The target is a bacterial cupin domain-containing protein.

Target sequence: MTSAYMQYPTGLDFCPLLEGLERDHCQCPHWGYVIEGSIRVNYEDGTEEVVGAGEIYYWPSGHTVFVEEAVKMVEFSPHDQMSQVLAHVVGKL

Starting nanobody, numbered sequentially along the chain: QVQLVESGGGLVQVGGSLRLSCVVSGSVYNLNYVGWYRQAPGKRREMVADIYGDLMLIYAGSVKGRFTISRDNAKKTSYLQMNNVKPEDTGVYYCRLIYGGDYWGQGTQVTVSS

This is the structural model for those sequences.
Amino acid sequence: MTSAYMQYPTGLDFCPLLEGLERDHCQCPHWGYVIEGSIRVNYEDGTEEVVGAGEIYYWPSGHTVFVEEAVKMVEFSPHDQMSQVLAHVVGKL
Amino acid sequence: QVQLVESGGGLVQVGGSLRLSCVVSGSVYNLNYVGWYRQAPGKRREMVADIYGDLMLIYAGSVKGRFTISRDNAKKTSYLQMNNVKPEDTGVYYCRLIYGGDYWGQGTQVTVSS
């Protein structure tokens, strides 16, 4: 497990950044807490949820995210899976 | 062609501060994707802080609130400000640049003493 603090701007869409991963979604599970802002997670089955400031989240494998309002957040993830996803995302930028 | 040279490491007391610098040379016109990583003896290299353009800023949870990554594109220099250092911050610190490839410096030693 690894922990990270992240800042993402309003409008950042991970959907195109995750293309090429298994089923074009992040398969790395995330546990976290949103300090400020809001972020929308979309699942492979078409359901979605929005996580806002002061809320704890769990995102199982098979998700994409979109930043609705610029976020500051803390997230815990399996180290090897997160490293692979981040490397993929950075390669799309 | 591209070279990264770290400096600013050394001995620092617990609770003290250091500022690390990474000067980038070669045909590099921006530092959009820069980071700092560290490795203690017998441990794997870990991310300390990453900037990915205007899109993502990421800190390891263990350094958030104590360390700050910054960059000066005009000087082609990345910085890591280390405040309130702890013994677990001891290690070799490497700067990283992504610019048409993945580039690493040779590292600078930081040793936190009581």

None of these binders has been made or tested, and all structures and binding effects are predictions.

The first trial sets variant I58L against the target, giving a predicted loss in affinity relative to the starting design. In the binder's CDR2, I58 rests against M6 on a target strand. Leucine instead meets target T2, A4, M82 and L86, and the whole pose shifts. Binder L57 loses its backbone hydrogen bond to target Q7, which binder L55 takes over, and framework R44 lets go of target H79. Moving a single methyl group seems enough to favor a poorer arrangement, so the starting design remains the running best.

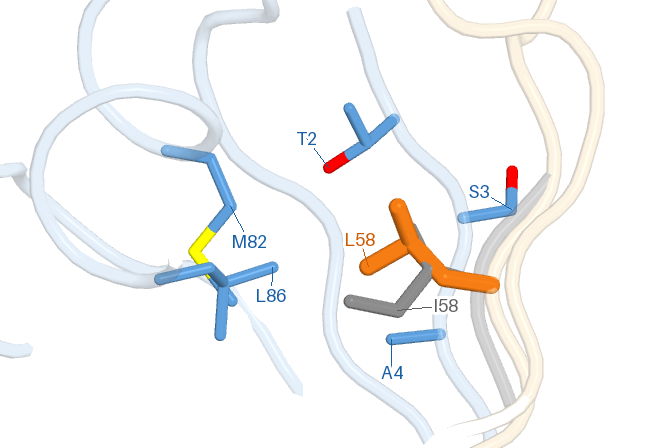
I58L near target T2, A4, M82 and L86, with the old binder laid onto the new pose, the old side chain gray, the new one orange and target residues blue. Throughout, dashed lines are the polar contacts of just the one model drawn; the text counts only contacts that most of the models share.

For the Y33R/D54E/L57A variant, the predicted binding affinity declines steeply. Before the change, Y33 in the binder's CDR1 lies against target L93, binder D54 grazes target P9, and binder L57 holds target Q7 through both backbone and side chain. The variant cannot be placed on the target with confidence. A charge beside a leucine and a shortened side chain at 57 are both plausible costs, but their effects cannot be separated.

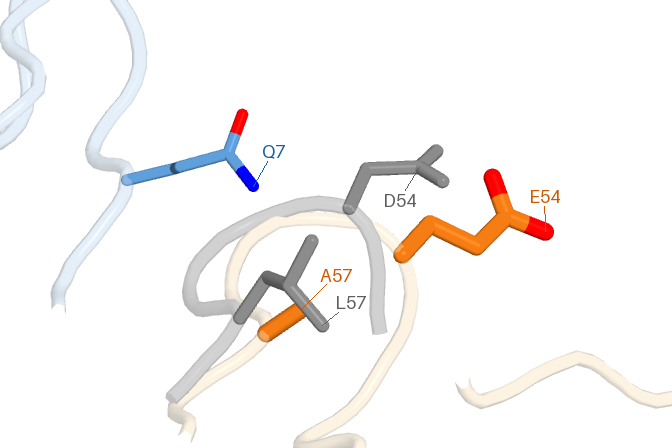
L57A and D54E, shown with target Q7.

As a result of L55R/I58T/Y59A, much of the predicted affinity toward the target is lost. Binder L55 only skims the target around P9, L12 and L93, whereas binder I58 and Y59 lie against target M6 and Y5. The mutations make this stretch of CDR2 more polar and remove an aromatic ring. No reliable pose emerges, so the new contacts are unknown.

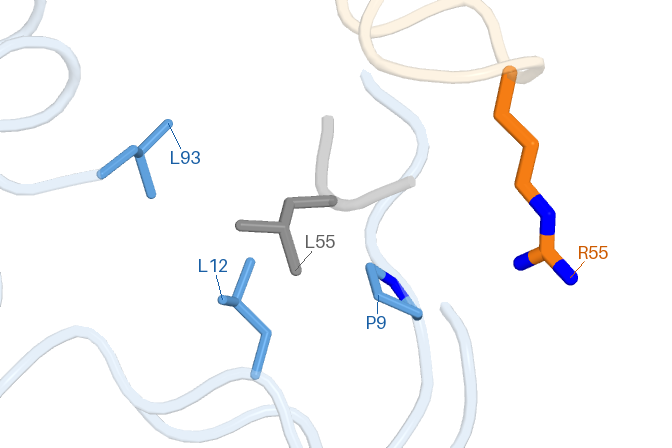
L55R near target P9, L12 and L93, with the variant laid onto the earlier design's pose.

Consider Y59K. Relative to the running best, the predicted affinity of this binder is sharply lowered. Lysine keeps both the backbone hydrogen bond and the side-chain contact with target Y5, and contacts even appear elsewhere, so the contact pattern does not explain the loss. A flexible, charged chain is probably a poorer partner for the target's tyrosine than another flat ring is.

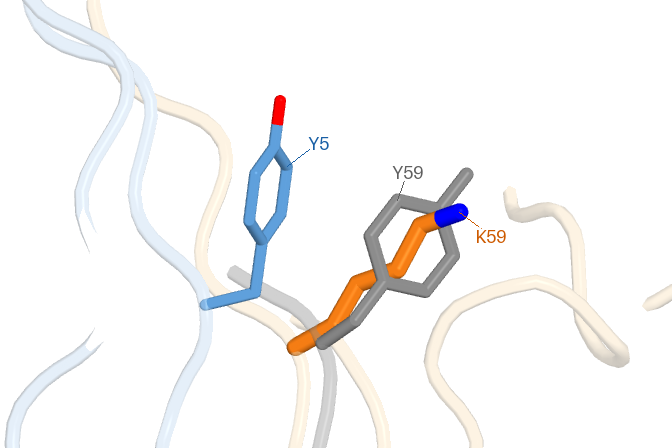
Y59K beside target Y5.

The L55P/L57N/Y59V variant is predicted to be a far weaker binder than the running best. Binder L57 and Y59 ordinarily form backbone hydrogen bonds to target Q7 and Y5, pairing CDR2 with the target's strand. After the change, the model finds no convincing complex. Proline restricts the nearby backbone, asparagine is a weak strand former and valine lacks a ring, and any of these could contribute.

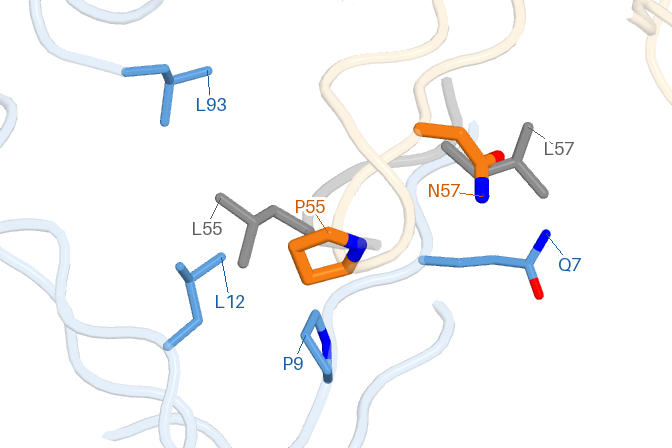
L57N and L55P, shown with target Q7, P9, L12 and L93.

Introducing L57V into the binder greatly lowers its predicted affinity. Valine preserves the backbone hydrogen bond to target Q7 but loses leucine's side-chain contact with it. New contacts elsewhere, with target L12, V89 and V90, do not compensate. Valine is shorter and branches next to the backbone, which may keep it from lying along the glutamine.

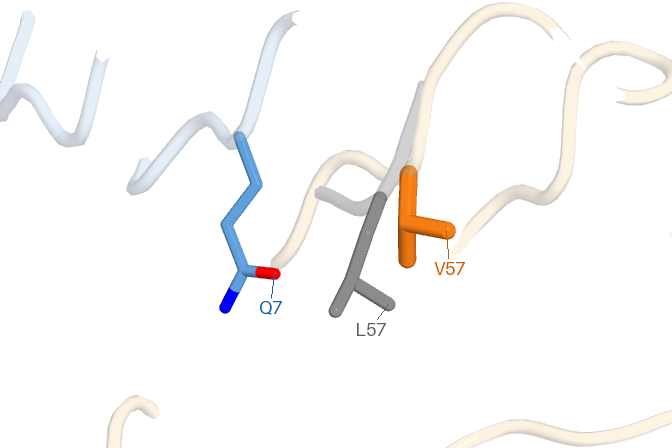
L57V beside target Q7.

Variant L55Y, modelled against the target, shows a gain in affinity. Where the binder's leucine only brushes the surface, tyrosine settles against L93, the last residue of the target sequence. The longer, broader side chain likely covers nonpolar surface that leucine could hardly reach. L55Y is carried forward as the running best.

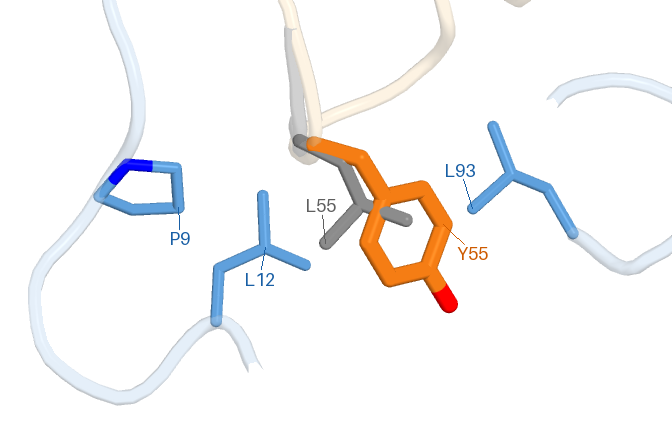
L55Y near target P9, L12 and L93.

For the D54S variant, the computed binding affinity falls a long way. In this CDR2 position, serine and aspartate alike make only glancing contact with target P9, and the one change elsewhere is a new contact between binder M56 and target L12. The contacts offer no explanation. Aspartate may help shape the binder's loop, or its charge may act at a distance.

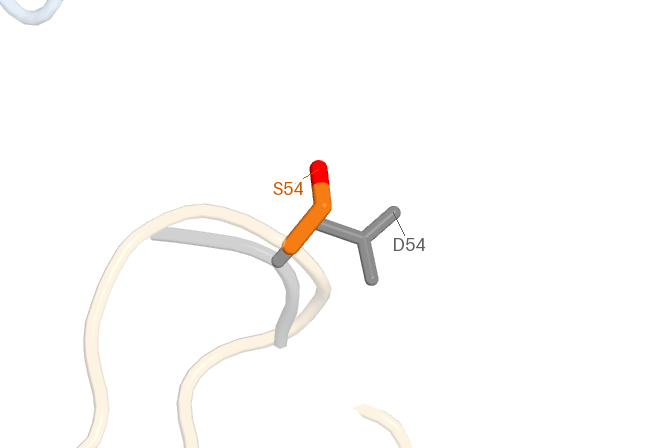
D54S, with no target residue close enough to be drawn.

With D54N, affinity toward the target is predicted to be lost, though less than with serine. The faint contact with target P9 is again unchanged. Asparagine keeps aspartate's shape without its charge, while serine keeps neither, suggesting that both properties matter. The running best retains D54.

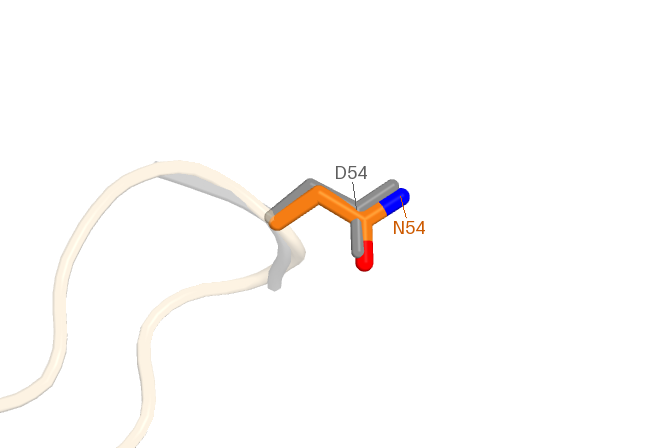
D54N, with no target residue near enough to appear.

Consider Y33M/Y55M/L57N. The modelled affinity of this binder drops far below that of the running best. In the running best, binder Y55 leans on target L93 and binder Y33 only just reaches it. The variant replaces both rings, puts a polar side chain opposite target Q7 and yields no trustworthy pose. Blame cannot be assigned to any one mutation.

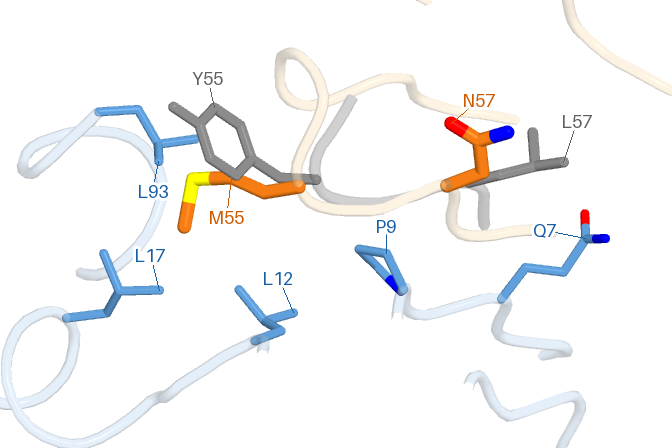
Y55M and L57N, shown with target Q7, P9, L12, L17 and L93.

The Y55I/L57A/Y99S variant is expected to bind much more weakly than the running best. It shrinks the binder side chains that meet target L93 and Q7, along with Y99 in CDR3, which has no lasting contact with the target. Its placement is too uncertain to interpret, although the result agrees with the earlier cost of shortening L57.

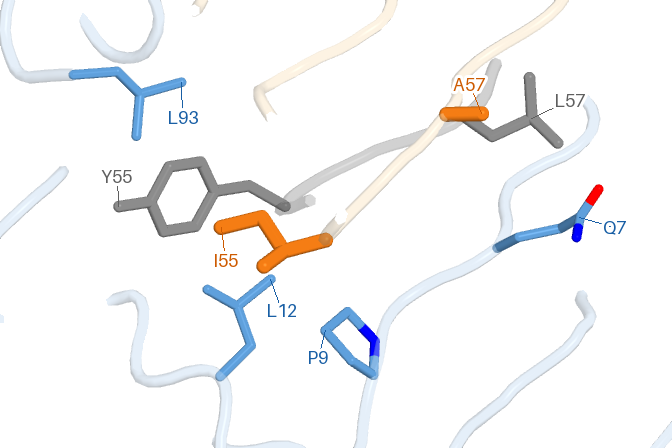
Y55I and L57A, shown with target Q7, P9, L12 and L93.

Introducing Y52V/L57Y/I58E into the binder lowers its predicted affinity. Binder position 52 trades target V90 for L86, and Y57 keeps only the backbone bond to target Q7. Binder E58 still touches target M6 and forms a hydrogen bond to target Y8, but gives up the contact isoleucine has with target L86 in the running best. Binder Y55 also leaves target L93, and framework G61 loses its backbone bond to target S3. The new hydrogen bond apparently cannot offset these losses.

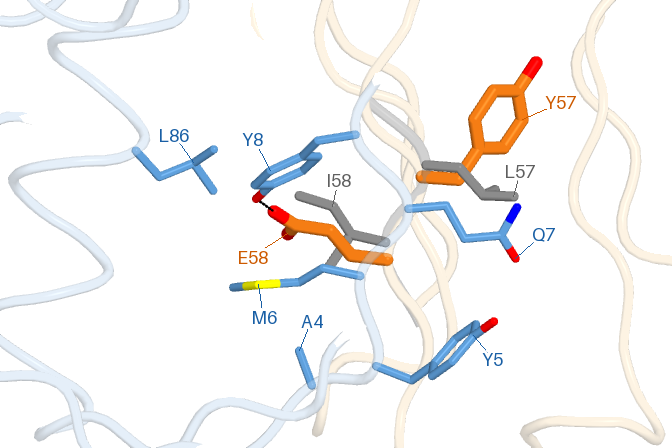
I58E and L57Y along target A4 to Y8, with target L86 also drawn.

Variant L57I, assessed against the target, shows a large predicted loss in affinity. As with valine, the backbone bond to target Q7 survives while the side-chain contact disappears, and binder I58 also slips away from target L86. Isoleucine is as large and hydrophobic as leucine, so shape is the likely problem: like valine, it branches at the first side-chain carbon.

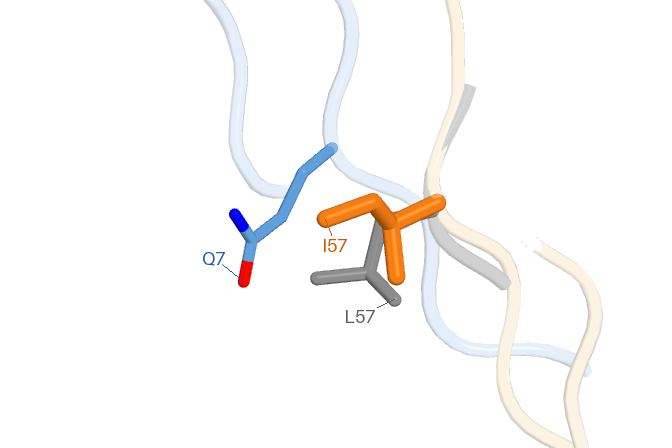
L57I beside target Q7.

For the D54A/L57F/Y59D variant, the predicted binding affinity declines severely. It removes the binder's aspartate near target P9, places a bulky ring opposite target Q7 and swaps the ring against target Y5 for a short acid. No dependable pose is found. Each of these positions has already proved sensitive alone, so the damage may well be shared.

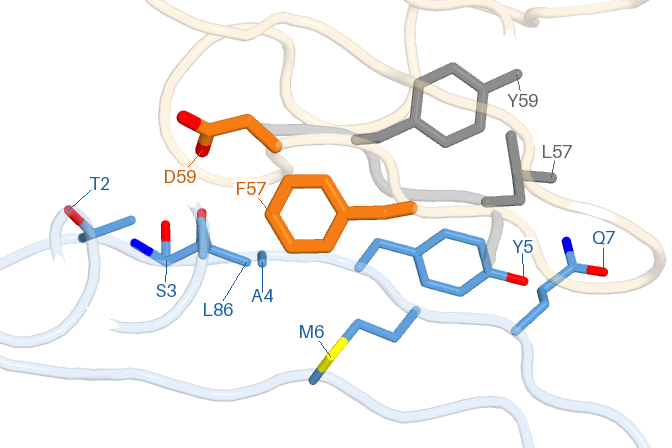
L57F and Y59D, shown with target T2 through Q7 and L86.

As a result of Y52M/G53M/Y55N, a great deal of predicted affinity is gained. In the binder's CDR2, G53 has no side chain and no steady contact, whereas M53 reaches target L17 and L93. Binder M52 keeps the tyrosine's contact with target V90 and adds L93, while binder N55 gives up L93 and only brushes target Q7 and P9. Elsewhere, binder Y33 engages target V90 and L93 and binder M56 gains target L12, though binder I58 loses target L86.

Flexible, nonpolar methionines plausibly fit this cluster of leucines and valines well enough to take over from the ring at 55, but this trial alone cannot divide the credit. All three mutations are carried into the running best.

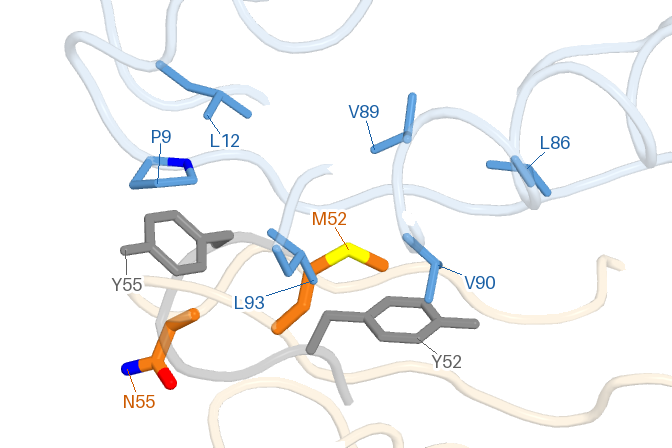
Y52M and Y55N near target P9, L12, L86, V89, V90 and L93.

Consider M53A. Relative to the new running best, the computed affinity is greatly lowered. Alanine reaches neither target L17 nor L93, and binder Y33 also loses its hold on L93. This single change isolates the methionine's contribution and suggests that its length is needed to fill the space by the two leucines.

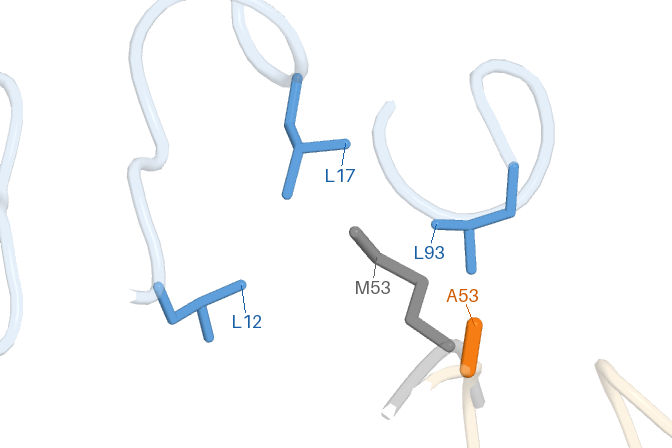
M53A near target L12, L17 and L93.

The Y29D/M52Y/M53G variant is a much weaker binder than the running best in the prediction. Binder position 29, in CDR1, has no steady target contact before or after, and Y52 meets target V90 and L93 just as M52 does. Glycine at 53, however, loses target L17 and L93, while binder Y33 parts from L93 and framework K64 from target V74. The resemblance to M53A points to position 53, without clearing the other two mutations.

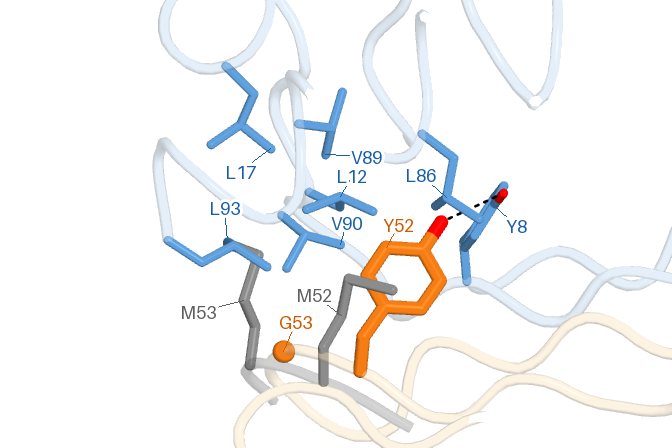
M52Y and M53G near target Y8, L12, L17, L86, V89, V90 and L93.

Introducing L57H into the binder reduces its predicted affinity. Histidine maintains the backbone bond to target Q7 but, like the other replacements that could be placed, misses the side-chain contact. The penalty is milder than those of valine and isoleucine in earlier designs, perhaps because histidine, like leucine, branches farther from the backbone.

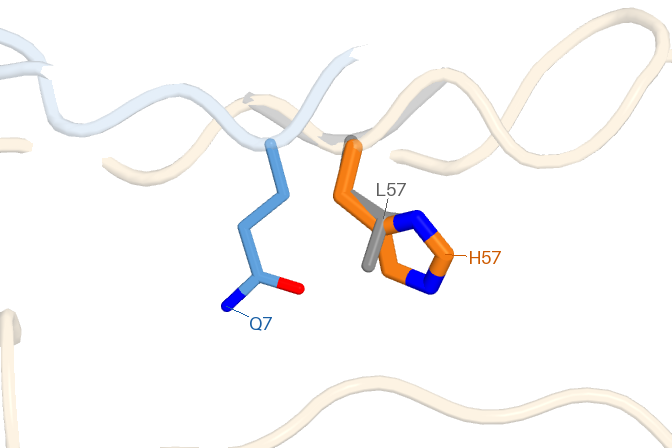
L57H beside target Q7.

Variant Y59R, modelled against the target, shows a large loss in affinity. Arginine keeps the backbone bond and side-chain contact with target Y5, and the only contact lost is between binder K64 and target V74. That seems too little to explain the result. Together with Y59K, it suggests that a long, positive side chain cannot stand in for the ring.

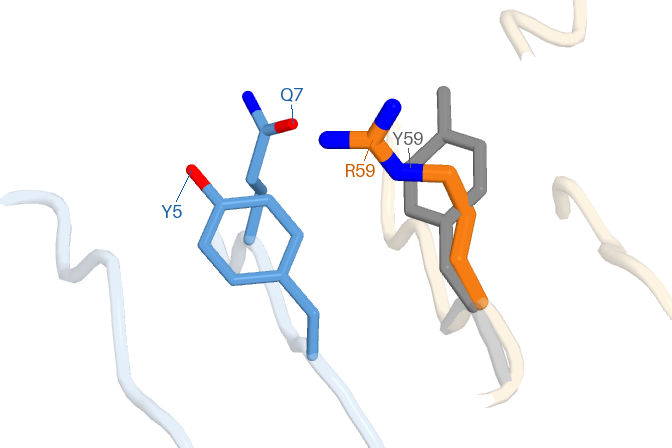
Y59R beside target Y5 and Q7.

The best design overall is the one made by Y52M/G53M/Y55N, which differs from the start by Y52M/G53M/L55N. Its interface is modelled with confidence, and its predicted binding is far stronger than that of the starting nanobody.

Final sequence: QVQLVESGGGLVQVGGSLRLSCVVSGSVYNLNYVGWYRQAPGKRREMVADIMMDNMLIYAGSVKGRFTISRDNAKKTSYLQMNNVKPEDTGVYYCRLIYGGDYWGQGTQVTVSS

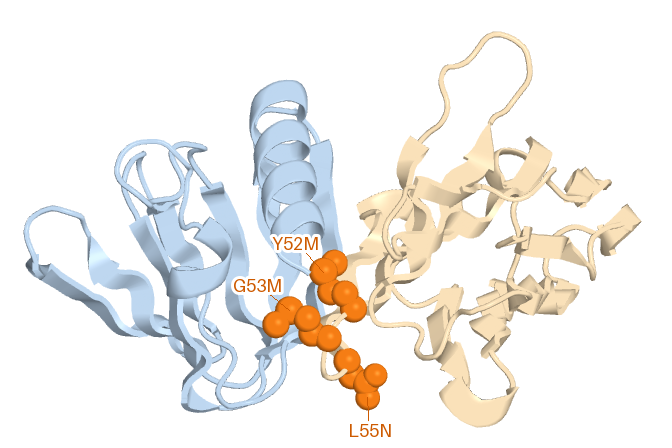
The whole final complex, with the target pale blue, the binder pale orange and the side chains that differ from the start as orange spheres.

The predictions favor a binder that pairs with the target's N-terminal strand, through backbone hydrogen bonds from binder L57, Y59 and G61 to target Q7, Y5 and S3. Along this strand they prefer leucine at 57 against Q7, isoleucine at 58 against M6 and Y8, and tyrosine at 59 against Y5, with framework K64 touching target Y5 and V74.

They also favor nonpolar cover for the target's hydrophobic patch. The clearest need is a long side chain such as methionine at binder position 53, reaching target L17 and L93. Binder Y33 and M52 cover target V90 and L93, binder M56 meets target Y8, L12 and F14, and I98 in CDR3 adds a contact with target V90. Tyrosine at 55 helps while 53 is glycine, but the best design does without it, and neither M52 nor N55 is shown to help on its own.

The changes to avoid, by these predictions, are a small residue at 53, valine, isoleucine or histidine at 57, leucine at 58 and a positive charge at 59. Aspartate is best kept at 54, even though it hardly contacts the target.